The surface this binder covered, on a SnoaL-like domain-containing protein from Actinomycetes, had three parts: an acidic loop, a helical face rich in nonpolar side chains, and the neighbouring strands. The binder was a nanobody, numbered here sequentially along its chain. Structures and outcomes alike came from computation, and none was measured in the laboratory.

Here is the target: MSNKDVVAGFFAAGEADDVAAAIAHFAEDGVWIAAEGPEPGTTYRKPAMSELLTKLITVRKEYEAKGVKIAYGDLVEAGDKVYLEIVISLDGKVLDRSVDVFTVVDGRIAVKDVYRKA

And here is the starting nanobody: QVQLVESGGGLVQPGGSLRLSCAASGFTISDYHIGWFRQDPGKEREFVAALRRGSDPQAYADSVKGRFTISRDNAKNTLYLQMNNPKPEDTAVYYCARSDFGLPAYFYEAYSYWGQGTQVTVSS

Predicted structure:
Amino acid sequence: MSNKDVVAGFFAAGEADDVAAAIAHFAEDGVWIAAEGPEPGTTYRKPAMSELLTKLITVRKEYEAKGVKIAYGDLVEAGDKVYLEIVISLDGKVLDRSVDVFTVVDGRIAVKDVYRKA
Amino acid sequence: QVQLVESGGGLVQPGGSLRLSCAASGFTISDYHIGWFRQDPGKEREFVAALRRGSDPQAYADSVKGRFTISRDNAKNTLYLQMNNPKPEDTAVYYCARSDFGLPAYFYEAYSYWGQGTQVTVSS
Repeated sequence: MSNKDVVAGFFAAGEADDVAAAIAHFAEDGVWIAAEGPEPGTTYRKPAMSELLTKLITVRKEYEAKGVKIAYGDLVEAGDKVYLEIVISLDGKVLDRSVDVFTVVDGRIAVKDVYRKA
Repeated sequence: QVQLVESGGGLVQPGGSLRLSCAASGFTISDYHIGWFRQDPGKEREFVAALRRGSDPQAYADSVKGRFTISRDNAKNTLYLQMNNPKPEDTAVYYCARSDFGLPAYFYEAYSYWGQGTQVTVSS
């Protein structure tokens, strides 16, 4: 299973609304670093990470009901890193652009680091 | 404790101006997406303007673009909304809000912390 396959599995579980399965892709000491908050960003560990993902799934559904489009780029693997561009738009207008940078070690996500275009 | 306290609301004449303030405590305002929403009774909160984390990209609702200006003073930890040339349809309760997670901050669902609001009334 490639590092890209690990990350793809995380997103597939999230698309299926399976929070437990999605978070199981993280190492036990893995972190999700948000774009917001004091440097380097608010850092979530597994229990808080599960709560965060639950909220994000709810917001995604509300956005999609309003016609918001979330476009995922191709996963790009470089060494222990996997990169993903995400573009969020409404009515053809870009609302947000971000890059997720995953660090994968021994088949688990050690870091999910979110960069948001200013 | 995270707190957002709006002030500066009141009665304003069409074509006049009013400046709203949002004093933030318990966090550094420039670390987060922070913005203004407004609400008529019985309606969903409507996006007005936001500043992204790290400051410079400003976003405005089409209905206020060119008339309202969002800004912040990092030394005072305060967000502002300058309302120039207000119209009767700008009458609403105005709320300051902070988003805690990395979704676009154009919709109220992305915000977790809210002030109690300040009433703006534009005379007709």

At the start, the binder's D31, Y32 and R53 met the target's loop, A35 to P38. In CDR2, R52 reached the target's L95 and D96. CDR3 lay across the target's helical L52, L56, V59 and Y63 and extended to the strands. A script chose the mutations, always in the binder, and each trial built on the best design so far.

We begin with Y32→S and R52→N. This variant's affinity was estimated to be far lower than that of the starting design. Y32 had rested against the target's E36 and G37, while R52 had formed a salt bridge with target D96 and a hydrogen bond to the L95 backbone. The shorter replacements probably could not reach as far, but no reliable pose emerged to show it.

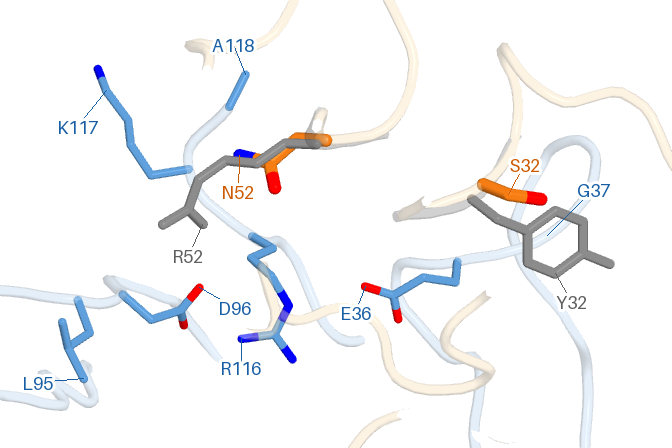
R52→N and Y32→S, laid onto the earlier pose near target E36, G37, L95 and D96, with old side chains gray, new ones orange and target residues blue. Each close-up shows one of several predicted models, with close polar atoms joined by dashes; the description keeps to bonds found in a majority of the models.

Once S99→F and Y106→L were considered, binding was expected to decrease. The phenylalanine leaned on target E36, which serine had only grazed, and the leucine kept tyrosine's contact with target L95. But the binder's R52 lost its hydrogen bond to L95, which may have outweighed the added packing.

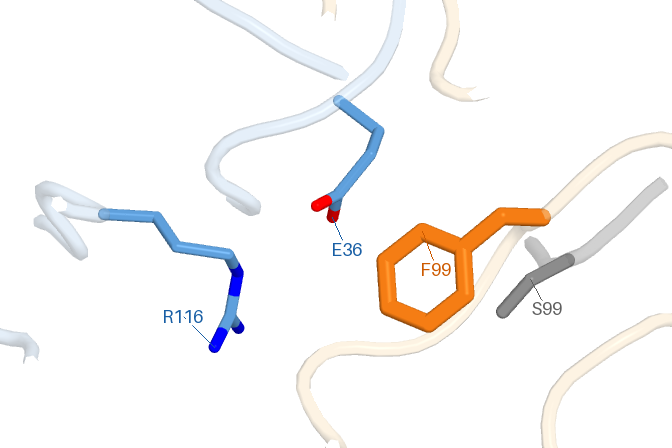
S99→F beside target E36 and R116.

With R53→S and G102→T, the binder was predicted to underperform the starting design. Serine gave up arginine's hydrogen bonds to the backbone of target A35 and G37. Threonine found target A34 and V114 and kept glycine's backbone bond to R116, but lost the one to E36. Both mutations thus loosened the hold on the acidic loop, a plausible cause.

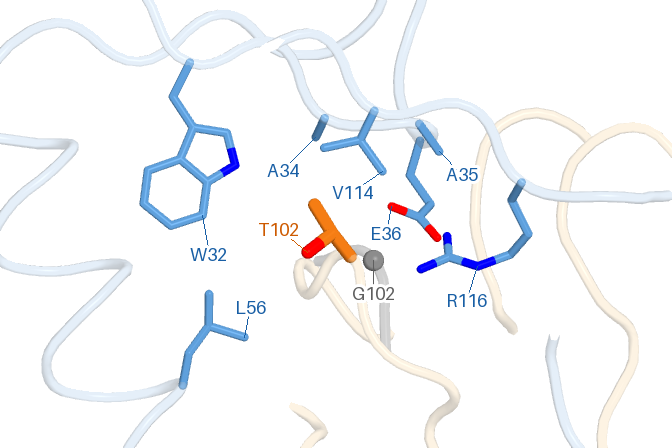
G102→T among target A34, E36, V114 and R116.

When Y32→A and P57→V went in, what the model showed was much looser binding. Alanine removed the ring that had covered target E36 and G37, and valine replaced a proline lying against target A118. The variant could not be placed with confidence, and either mutation might have been responsible.

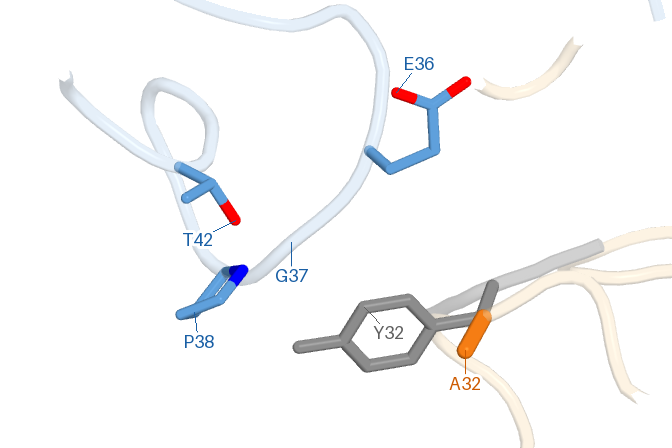
Y32→A near target E36, G37 and P38.

For S99→M with P104→S, affinity was estimated to be close to that of the starting design. Methionine added packing against target E36. Serine kept proline's backbone hydrogen bond to target Y63 and its contacts with Y63 and I88, but let go of L95 and D96. The binder's F107 picked up L95, so gains and losses may have cancelled.

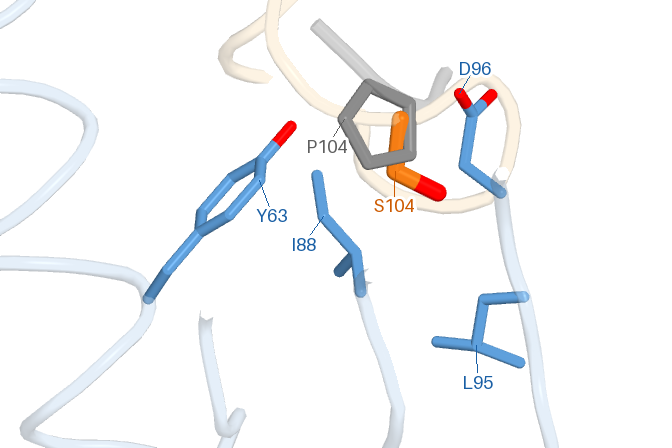
P104→S with target Y63, I88, L95 and D96.

With L103→I and F107→Y in place, binding was expected to stay level. Isoleucine still touched target L56 and V59 and added Y63, although the binder's P104 stopped packing there. Tyrosine sat against target Y63, K66 and V68, as phenylalanine had. These conservative swaps seemed to preserve the greasy contact.

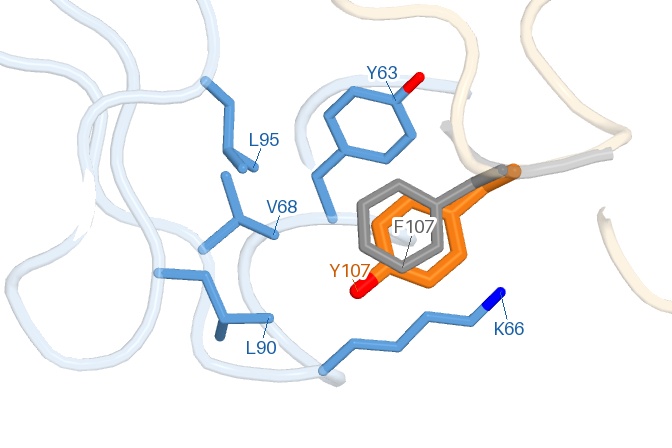
F107→Y beside target Y63, K66 and V68.

Carrying R52→L and F107→Y, the binder was predicted to fall far behind the starting design, and no dependable pose was found. The same tyrosine had just been tolerated, albeit with a different partner, so suspicion fell on position 52. Leucine has neither the charge to pair with target D96 nor a side-chain donor for the L95 backbone.

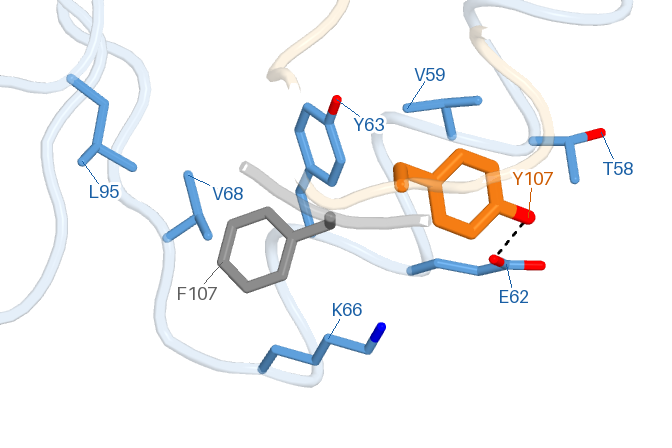
F107→Y near target E62, Y63, K66 and V68.

On introducing R52→P and Y106→D, we saw looser predicted binding. Proline removed the charge that had paired with target D96, and aspartate put a charge where tyrosine had touched the nonpolar target L95. Either could have hurt, but the pose was too uncertain to say.

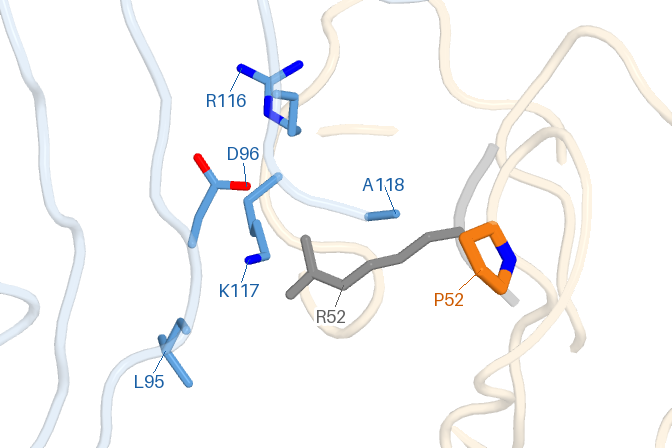
R52→P near target L95, D96 and R116.

The affinity of the Y32→I and R52→H variant was estimated to be far below that of the starting design. Isoleucine lacked the flat ring that had lain on target E36 and G37, and histidine, short and mostly neutral, was probably a poor partner for target D96. Again the model settled on no trustworthy arrangement.

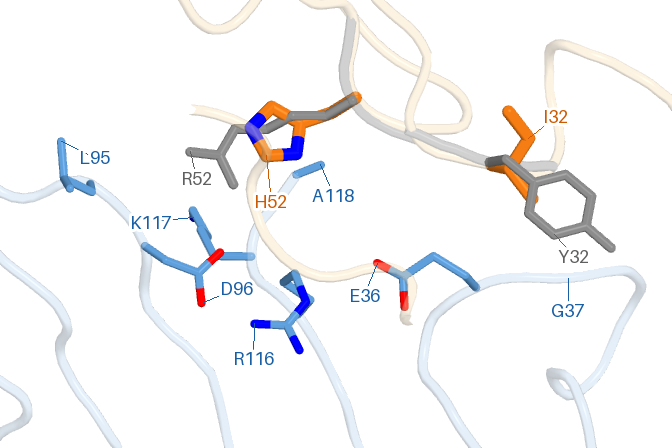
R52→H and Y32→I, laid onto the earlier pose near target E36, G37, L95 and D96.

Once S99→L and E109→L were included, binding was expected to weaken. L99 packed against target E36, and L109 against target V59, E62 and Y63. Removing the glutamate ended a like-charge encounter with E62, but also a salt bridge to target K66. Meanwhile the binder's R52 lost its bonds to L95 and D96. The new packing apparently did not repay those polar losses.

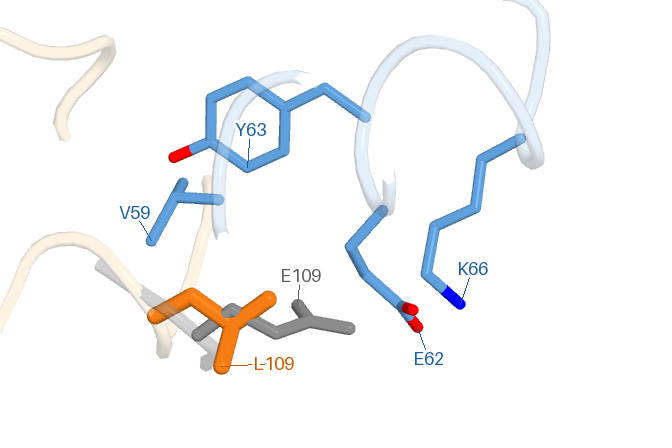
E109→L among target V59, E62, Y63 and K66.

With Y32→H and R52→S, the binder was predicted to underperform the starting design by a wide margin. Histidine offered target E36 and G37 a smaller ring, and serine could not replace the salt bridge to target D96. With no credible pose and both positions changed, their effects could not be separated.

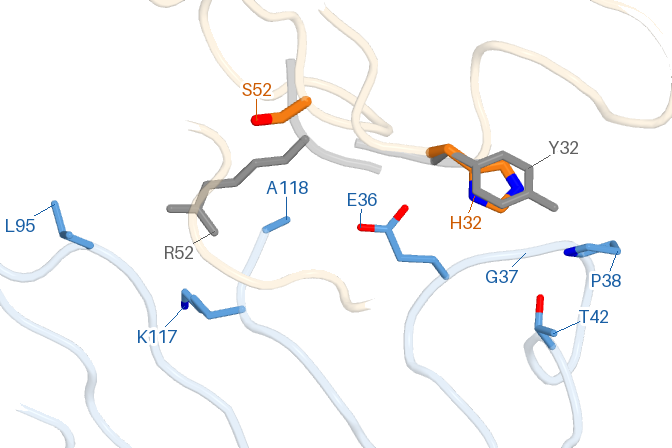
Y32→H and R52→S near target E36, G37, L95 and A118.

When P104→S and F107→L were introduced, the prediction was steady binding. This time serine only brushed target Y63, L95 and D96, while leucine kept Y63 and traded K66 and V68 for L95. The binder's R52 lost its bond to L95, but its R53 gained a salt bridge with target E39, perhaps in compensation.

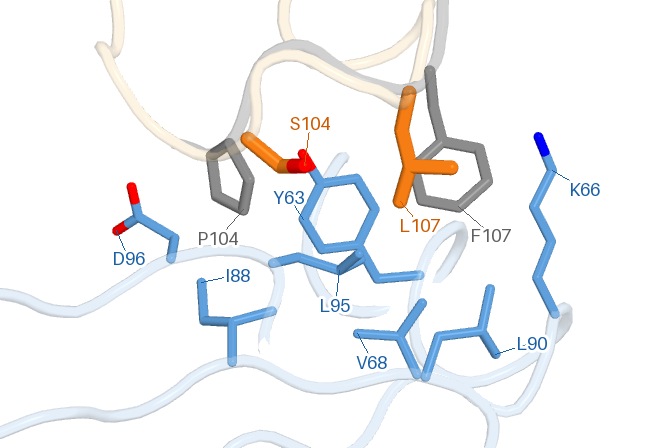
F107→L and P104→S with target Y63, K66, V68 and L95.

For Y32→W with F101→I, affinity was estimated to be higher than that of the starting design. Tryptophan kept target E36 and G37 and extended to P38, while isoleucine held target L56 and V59 but released L52. A broad ring suits exposed glycine and proline, which may explain the gain, though neither mutation was tested alone. Both were carried forward in the best design so far.

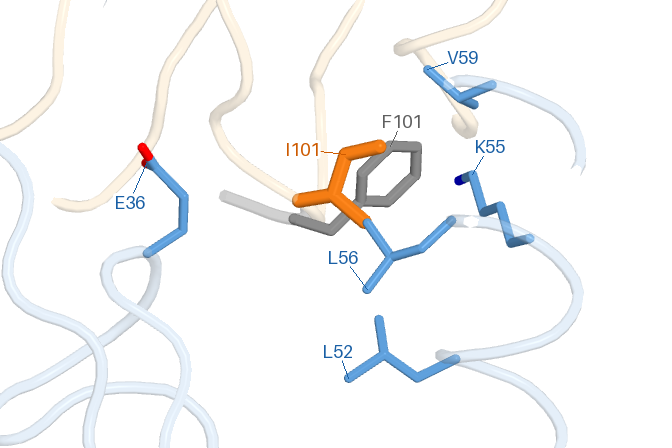
F101→I beside target L52, L56 and V59.

Once R53→D and F107→H were added, binding was expected to drop sharply relative to the best design so far. Aspartate lost arginine's bonds to the backbone of target A35 and G37, and was plausibly repelled by the acidic loop. Histidine left target Y63, K66 and V68, making a backbone hydrogen bond to E62 instead. The whole binder shifted, and its D31 came off the loop.

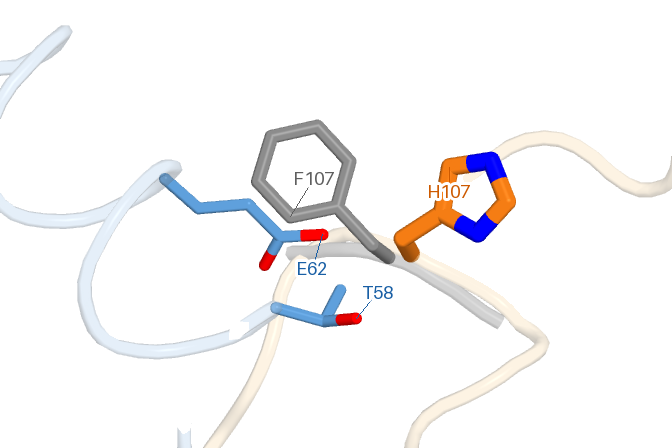
F107→H near target T58 and E62, with the old binder laid onto the new pose.

With H33→T and G54→R, the binder was predicted to outbind the best design so far. Histidine had hardly reached target E36, whereas threonine hydrogen-bonded to it through both backbone and side chain. Arginine formed a salt bridge with target E39, where glycine had made no lasting contact. Both suited an acidic loop, and the pair was kept.

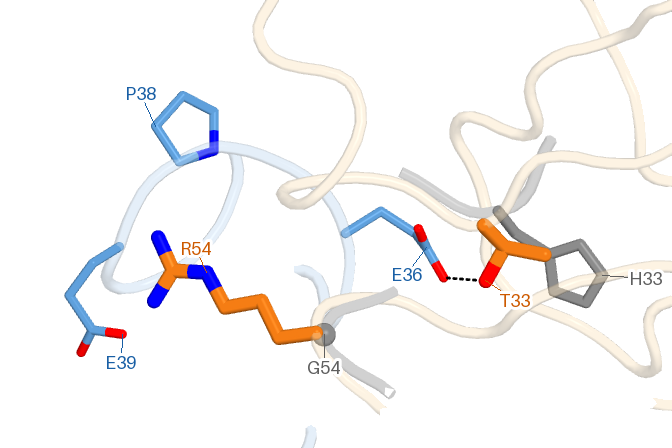
H33→T and G54→R with target E36, P38 and E39.

When P104→V and A110→S joined them, what we saw was tighter predicted binding than with the best design so far. Valine retained the backbone bond to target Y63 and the packing on Y63, I88 and L95, giving up D96. Serine turned alanine's faint touch on Y63 into a hydrogen bond, which may have helped. Nearby, the backbone bond to target R116 passed from the binder's G102 to I101, and its L103 left target L56 and V59. This pair was kept too.

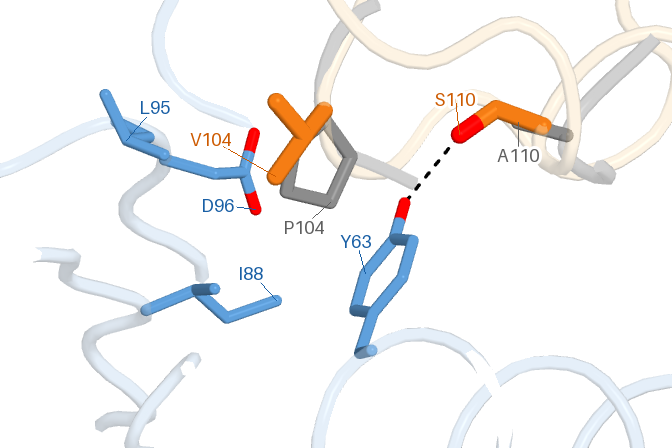
P104→V and A110→S with target Y63, I88, L95 and D96.

That gave the best design overall, carrying Y32→W, H33→T, G54→R, F101→I, P104→V and A110→S. It was predicted to bind far better than the start, with a confidently modelled interface.

Its sequence was: QVQLVESGGGLVQPGGSLRLSCAASGFTISDWTIGWFRQDPGKEREFVAALRRRSDPQAYADSVKGRFTISRDNAKNTLYLQMNNPKPEDTAVYYCARSDIGLVAYFYESYSYWGQGTQVTVSS

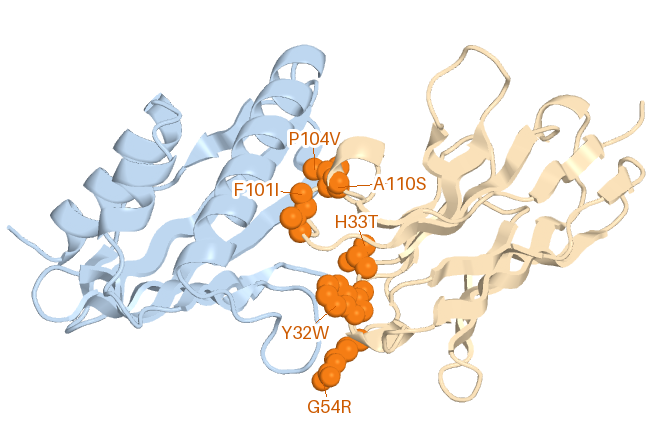
The final complex, with the target pale blue, the binder pale orange and the side chains that differ from the start as orange spheres.

So what did this target want? Mutations came in pairs, so single-position lessons remain inferences. Along the target's E36 to E39 loop, the predictions favored a large aromatic at binder position 32, a small hydrogen-bonding residue at 33, and arginines at 53 and 54. They also favored arginine at 52, opposite target D96, since every variant replacing it lost ground.

Across the target's L56, V59, Y63, I88 and L95, the predictions favored nonpolar side chains at binder positions 101, 103, 104 and 107, with some freedom of shape and with serine tolerated at 104. At the edge, they favored S110 bonding to target Y63 and E109 pairing with target K66. Extra bulk at 99 brought no evident benefit. The things to avoid, by these predictions, were shrinking position 32, removing R52, facing the acidic loop with a negative charge, and trading salt bridges for more hydrophobic contact.